# Interface mutations in a nanobody designed against a bacterial glutathione S-transferase domain

A helical tryptophan marked the binding site on the target, a bacterial glutathione S-transferase domain-containing protein. The starting nanobody reached it through CDR3, while its other loops and framework covered neighboring surfaces. All structures and binding effects reported here were predicted by computation, not measured.

Target sequence: MILYDANAPGPNPTTVRLFAHERGGLEFDVVTIDLVGLENRKRRYLTDVNARGEVPALRLDDGSVVTEITAICGYFDEVAQGGRPLFGETPQERAVIHMWTRRAYLEAVLPFVNYWRGGEAAENAYRGHRILQPEARRSNRLLAERGLNQFDEDLAGGTYLAGREATMADILLYAFMATVIEGEGINWLNVPQRPNVAAWYKRMAAREASKKMLASLPAHFQN

Starting binder: QVQLQESGGGLVQAGDSLRLSCTTSGSISSFFIMGWFRQAPGEEREFGASISNTGLKYYADSVKGRFTISRDNAKNTVYLQMNSLKAEDTAVYYCAALNDFFGLPTEGSIYWGQGTQVTVSS

In silico complex, binder last:
């Protein structure tokens, strides 16, 4: 299988890279797409890999292509040899981890992504390419803050979103928060007023996989 | 709004070194990626190197090991140190700044400099 990775530290490729480093037991080839030079918008990528022009993408051994970072990570979790499954082993574990992964996305990640997309930089970047919602920028910040306040309560006395071990939910939330804070300076995502989220963020940052997540993967990945 | 100014190009011999500079009119810490591209006559512009706002570096295979990108935020400047230059490195070198963080850049995501000529004679 072939992962189409990026030459940039954006949150979507970073989530898949973080997952691969965390999961272990994976082996795949990597093609690094030049996002800075707009390779994802060229006919070759659009016709041969992903008509939506999005990165990352995973080409399976049968030639089909899977997109969506959670779907790519789900496939990695199924095919990995050894290690600990990050989507859960039992039906109960899978249900809880899916619940937390959806909460992380719907209640925090999507709102703060839409907050950014309501700013002047996004208007310049996406004019004519996306429908933007600048009028919803403040509302999206409020939604993201409410979600993080709730996660602060949920993490009280705990370690990770779904329990004692890091899972896909933690990987998703951390990869997006870390890259957005570092890349865009959106510092209100991690504030001392949410001490349990701040402690969780430090725990995630200290993990060995997190130290590798921003760099492009080698042309052949194995761990 | 943002202006990028390249400098340091010129004529050199194969095996020589050259250092390119790119200065921005604003703070480079506000761009999460800055980079160097090059365009030889009759060819498409190609990626050379980039550096993130946190110092992560990316290189095209053709320059890896020979070129080093760096940034100085206090001077609002990005550098490209080019060592062991070859005739095939002859091109106009462009500085670029990328403001699209979420991984779907468009032409509107990129600010380009005017370019500086590098000529490597054998």
């Amino acid at each position: 299988m072939i992962l189409y990775d990026a030459n940039a530290p954006g949150p979507n490729p970073t989530t898949v890279r973080l997952f691969a480093h965390e999961r272990g037991g994976l082996e795949f080839d990597v093609v690094t797409i030049d996002l800075v030079g707009l390779e994802n918008r060229k006919r070759r990528y659009l016709t041969d890999v992903n008509a939506r022009g999005e990165v990352p993408a995973l080409r399976l051994d049968d030639g089909s292509v899977v997109t969506e970072i959670t779907a790519i990570c789900g496939y990695f979790d199924e095919v990995a040899q050894g290690g600990r499954p990050l989507f859960g082993e039992t039906p109960q574990e899978r249900a809880v981890i899916h619940m937390w992964t959806r909460r992380a996305y719907l209640e925090a990640v999507l709102p703060f992504v839409n907050y950014w997309r309501g700013g002047e930089a996004a208007e310049n970047a996406y004019r004519g390419h996306r429908i933007l919602q600048p009028e919803a920028r403040r509302s999206n910040r409020l939604l993201a803050e409410r979600g993080l306040n709730q996660f602060d309560e949920d993490l009280a006395g705990g370690t990770y979103l779904a329990g004692r071990e890091a899972t896909m939910a933690d990987i998703l939330l951390y990869a997006f928060m870390a890259t957005v804070i570092e890349g865009e300076g959106i510092n209100w995502l991690n504030v001392p007023q949410r001490p349990n989220v701040a402690a969780w963020y430090k725990r995630m940052a200290a993990r060995e996989a997190s130290k590798k997540m921003l760099a492009s993967l080698p042309a052949h990945f194995q761990n | 709004q943002v202006q990028l100014q390249e400098s340091g190009g010129g004529l050199v011999q194969a095996g020589d070194s050259l250092r390119l500079s790119c200065t921005t009119s604003g703070s480079i810490s506000s761009f999460f990626i800055m980079g160097w591209f090059r365009q030889a006559p009759g060819e498409e512009r190609e990626f050379g190197a980039s550096i993130s706002n946190t110092g992560l570096k990316y290189y095209a295979d053709s320059v890896k090991g020979r070129f080093t990108i760096s940034r100085d935020n206090a001077k609002n400047t990005v550098y490209l140190q080019m060592n062991s230059l070859k005739a095939e490195d002859t091109a106009v070198y462009y500085c670029a700044a990328l403001n699209d963080f979420f991984g779907l850049p468009t032409e509107g995501s990129i600010y380009w400099g005017q370019g500086t000529q590098v000529t490597v004679s054998s």

Numbering runs sequentially along each chain, without an antibody scheme. All mutations were in the binder, and the parent sequence was the best design at each point.

## Phe32→Lys + Asp100→Pro + Phe101→Gly

This variant was predicted to be detrimental to binding and gave no reliable pose. In the parent, binder Phe32 had touched target Gly183, Asp100 had hydrogen-bonded to target Tyr126, and Phe101 had covered target Pro11, Val180 and their neighbors. No single loss could be blamed.

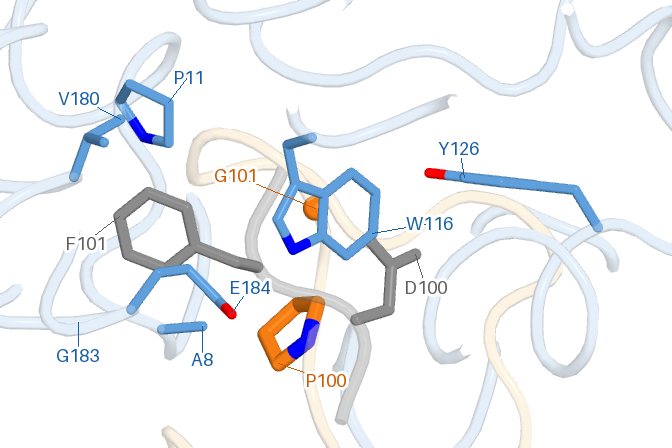
Phe101→Gly and Asp100→Pro, overlaid on the parent pose near target Pro11 and Tyr126, with old side chains gray, new ones orange and target residues blue. These views use one predicted model apiece and draw its polar contacts as dashes; only those that persist from model to model count as bonds in the text.

## Tyr58→Phe + Thr106→Ile + Gly108→Ser

After these mutations, the modelled binder held the target about as tightly as the parent, which was retained. In CDR2, Phe58 lost the hydrogen bond to the backbone of target Leu214 but still lay against target Asn7, Ala8 and Pro9. In CDR3, Ile106 traded a bond to the backbone of target Ala125 for packing on Tyr126, while Ser108 bonded to that backbone instead. Gains and losses may have balanced.

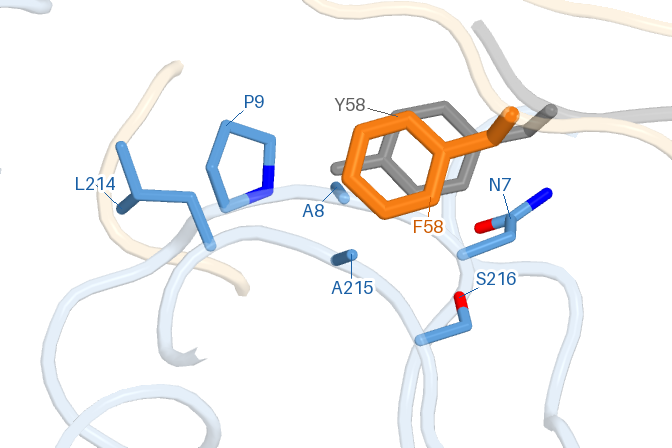
Tyr58→Phe beside target Asn7, Ala8, Pro9 and Leu214.

## Asn99→Val + Leu104→Tyr + Ser109→Thr

These mutations impaired predicted binding, and the complex could not be modelled with confidence. Binder Asn99 and Ser109 had only grazed the target, whereas Leu104 had sat against target Glu54 and Tyr126. A tyrosine ring may have been too bulky there.

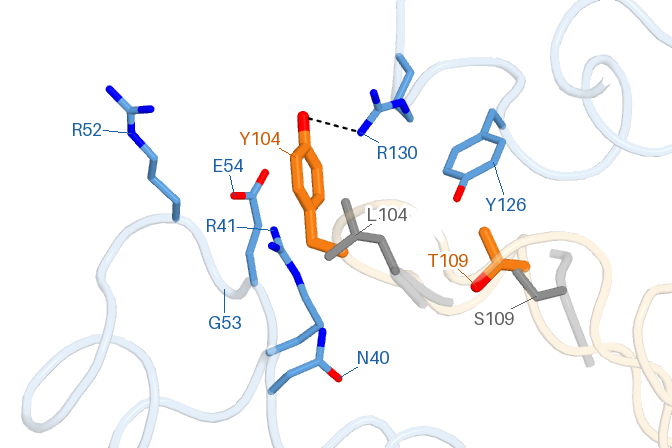
Leu104→Tyr and Ser109→Thr with target Arg41, Glu54 and Tyr126.

## Asn53→Ser + Tyr58→Arg + Asp100→Thr

The computed verdict was unfavorable, with no dependable pose. All three original side chains had formed hydrogen bonds, to target Gly183, Leu214 and Tyr126 respectively. Arginine also put a flexible, charged group where a ring had covered target Ala8 and Pro9, plausibly a poor match.

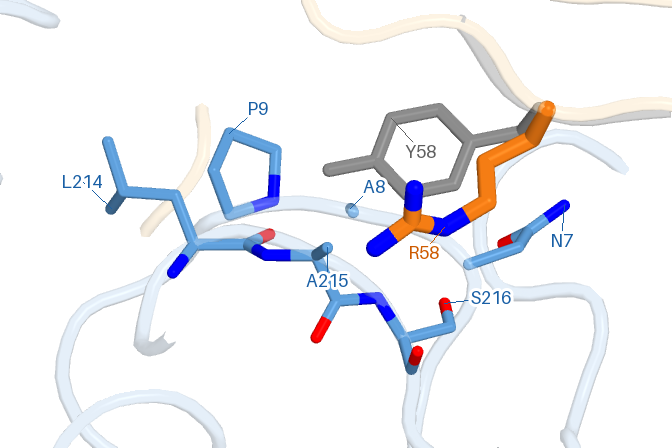
Tyr58→Arg, overlaid on the parent pose near target Ala8, Pro9 and Leu214.

## Leu56→Ile + Tyr58→Phe + Ile110→Val

This combination greatly enhanced predicted affinity and became the parent sequence. Binder Ile56 still touched target Leu214, Phe58 kept the ring against target Asn7 to Pro9, and Ser52 newly met Pro9. In CDR3, Val110 reached target Val36 as well as Leu38. A closer nonpolar fit was a plausible cause, although Phe58 had already appeared in a neutral variant and could not be credited alone.

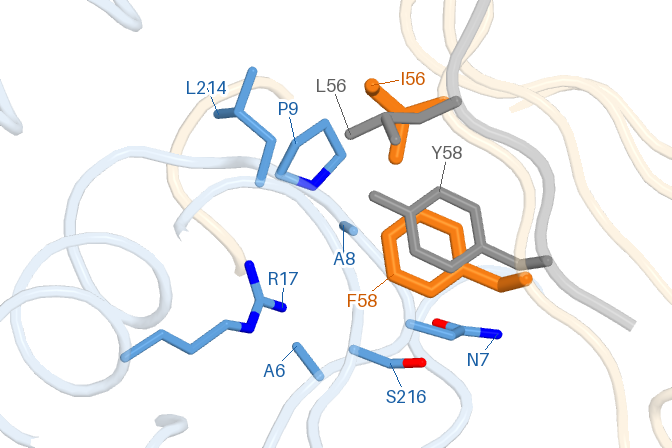
Tyr58→Phe and Leu56→Ile beside target Pro9, Leu214 and Ser216.

## Phe32→Gly + Ala96→Tyr + Leu98→Val

The model indicated that these mutations probably impaired binding. Glycine removed the CDR1 ring that now rested on target Pro9 and Gly10. Binder Tyr96 and Val98 both touched target Val36, but Ile33 lost that contact and framework Phe47 left target Asp34, suggesting disturbed packing.

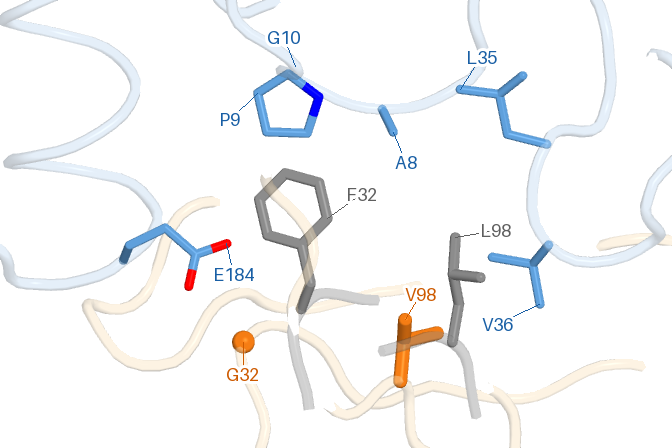
Phe32→Gly and Leu98→Val near target Pro9, Gly10 and Val36.

## Leu98→Ile + Pro105→Asn + Ser109→Thr

This set was predicted to be strongly detrimental and yielded no trustworthy pose. Binder Pro105 had nestled against target Leu35, Leu38 and Asn40, with its backbone bonded to Arg41. Asparagine may have sacrificed both nonpolar contact and loop rigidity, although the change at Leu98, beside target Val36, could also have contributed.

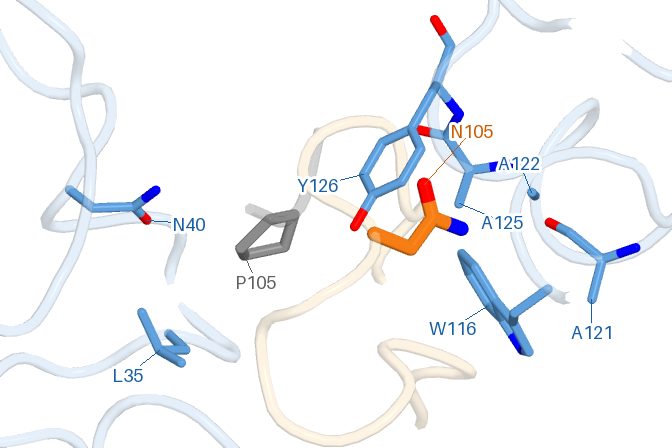
Pro105→Asn, overlaid on the parent pose near target Leu35 and Asn40.

## Phe101→Pro + Leu104→Ser + Thr106→Ile

With these CDR3 mutations, the binder was expected to hold the target more tightly, and all three were carried forward. Pro101 kept only the contact with target Trp116. Ser104 hydrogen-bonded to target Arg130, and Ile106 packed against target Arg41, Ala125, Tyr126 and His129. New bonds linked the backbones of binder residues 102, 104 and 105 to target Asn12, Tyr126 and Asn40, respectively. Better seating of the loop may have outweighed the lost aromatic surface.

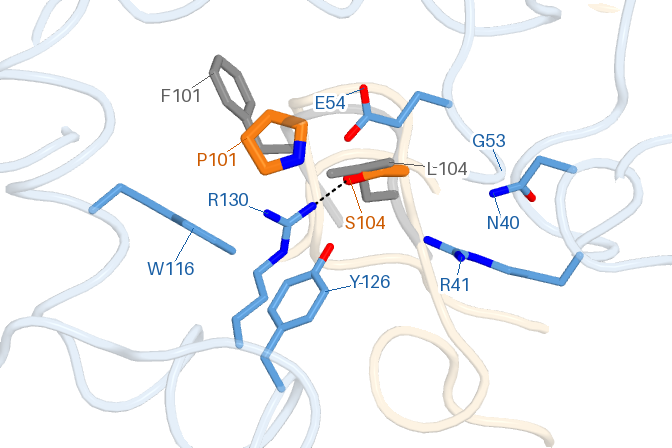
Leu104→Ser and Phe101→Pro with target Glu54, Trp116 and Arg130.

## Pro101→Lys + Val110→Leu

This pair severely impaired predicted binding. Binder Lys101 formed a salt bridge with target Glu184 but left Trp116, and the new backbone bonds to target Tyr126 and Asn40 disappeared. Leu110 touched the same residues as valine had. The charge pair apparently could not compensate for a less well seated loop.

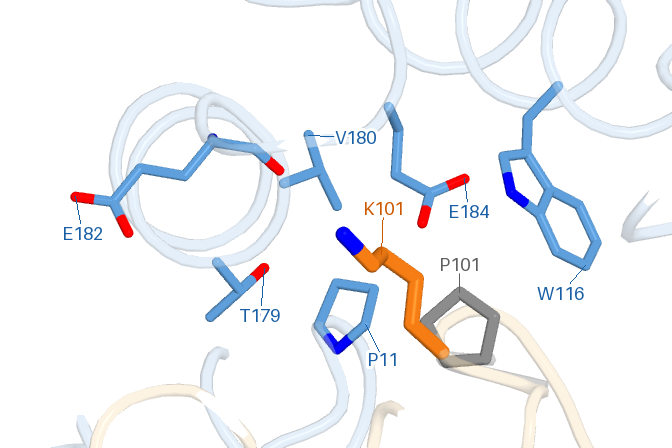
Pro101→Lys near target Trp116 and Glu184.

## Ser104→Glu + Glu107→Trp

The computed verdict on this pair was strongly unfavorable. Binder Glu104 formed salt bridges with target Arg117 and Arg130, but lay close to the like charge of target Glu54 and lost its backbone bond to Tyr126. Trp107, like the glutamate before it, only brushed target Leu38. Repulsion at position 104 was a likely contributor.

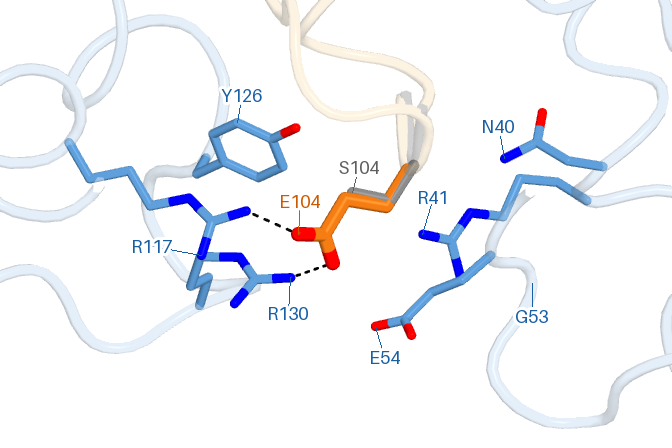
Ser104→Glu among target Glu54, Arg117 and Arg130.

## Leu98→Val + Glu107→Met + Val110→Met

These mutations appeared to diminish modelled affinity sharply. The shorter binder Val98 lost target Leu35 and scarcely reached Val36, and Pro105 lost its backbone bond to target Asn40. Both methionines packed on target Leu38, but their added bulk seemingly did not replace the leucine's fit.

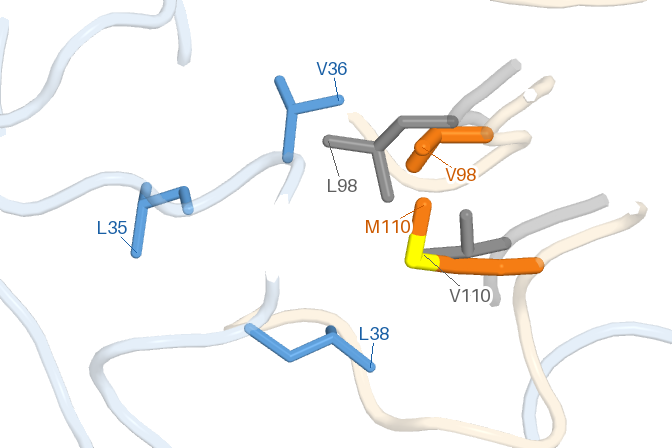
Val110→Met and Leu98→Val against target Leu35, Val36 and Leu38.

## Ile33→Leu + Asp100→Glu

This pair was predicted to improve binding and became the parent sequence. In CDR1, Leu33 spanned target Ala8 and Val36, where isoleucine had by then touched only Ala8. The longer Glu100 kept the hydrogen bond to target Tyr126 and also reached Ala125, whose backbone gained a bond from binder Ser109. Extra reach with unchanged chemistry may have outweighed losses that included the Ser104 backbone bond to target Tyr126.

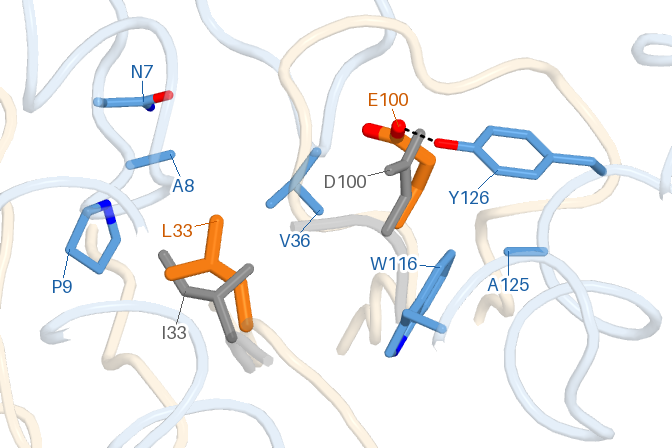
Ile33→Leu and Asp100→Glu with target Ala8, Val36, Ala125 and Tyr126.

## Leu98→Phe + Tyr111→Phe

This variant was predicted to be detrimental to binding. Binder Phe98 touched target Leu35 and Val36 as leucine had, Phe111 lost a marginal contact with target Asn124, and Phe32 left target Ala8. These small changes did not clearly explain the decline.

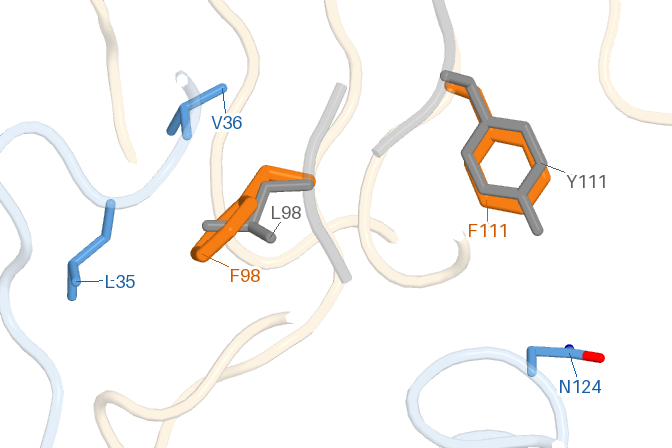
Leu98→Phe and Tyr111→Phe with target Leu35, Val36 and Asn124.

## Asn53→Ile + Phe102→Tyr + Ile106→Leu

After these mutations, the modelled binder held the target more loosely. Binder Ile53 could not replace asparagine's hydrogen bond to the backbone of target Gly183 and made no lasting contact. Tyr102 added target Phe176 and Leu106 added Arg41, but binder residues 33, 56 and 98 each lost packing. The missing polar anchor may have mattered.

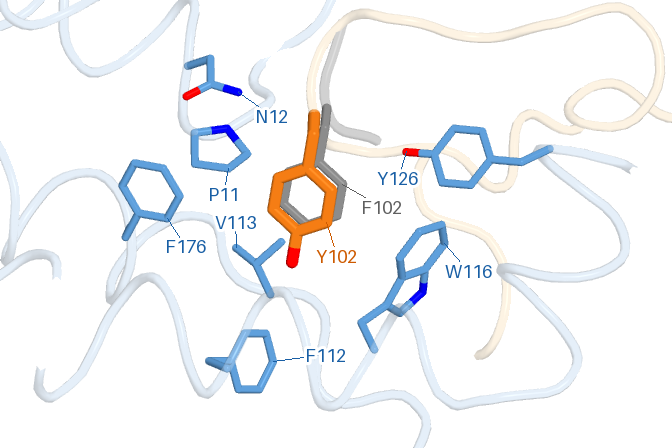
Phe102→Tyr among target Pro11, Val113, Trp116 and Phe176.

## Final design and preferences of the target

The best design carried Ile33→Leu + Leu56→Ile + Tyr58→Phe + Asp100→Glu + Phe101→Pro + Leu104→Ser + Thr106→Ile + Ile110→Val. It was predicted to bind far better than the starting nanobody, with a confidently modelled interface.

Final binder: QVQLQESGGGLVQAGDSLRLSCTTSGSISSFFLMGWFRQAPGEEREFGASISNTGIKFYADSVKGRFTISRDNAKNTVYLQMNSLKAEDTAVYYCAALNEPFGSPIEGSVYWGQGTQVTVSS

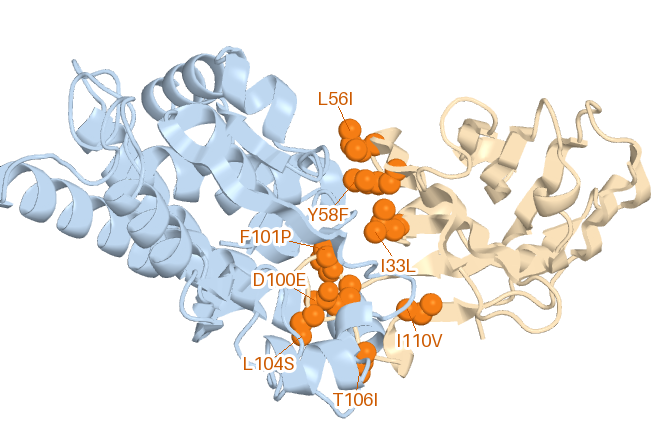
The final complex, with the target pale blue, the binder pale orange and side chains that differ from the start as orange spheres.

Because mutations were always combined, single-position preferences remained inferences. The predictions favored nonpolar coverage of two target loops: binder Phe32, Leu33, Ile56 and Phe58 around target Ala8 and Pro9, and binder Leu33, Leu98, Pro105 and Val110 around target Leu35, Val36 and Leu38. At target Trp116 they favored a compact proline at binder position 101 beside an aromatic Phe102. Near target Tyr126 they favored a hydrogen-bonding Glu100 and a nonpolar Ile106, with a small, uncharged Ser104 beside target Glu54 and Asn53 bonded to target Gly183.

The predictions disfavored variants that replaced Phe32, Asn53, Leu98 or Pro105, put arginine at 58, glycine or lysine at 101, tyrosine or glutamate at 104, or longer side chains at 110. On this surface they favored close fit over added bulk or new salt bridges.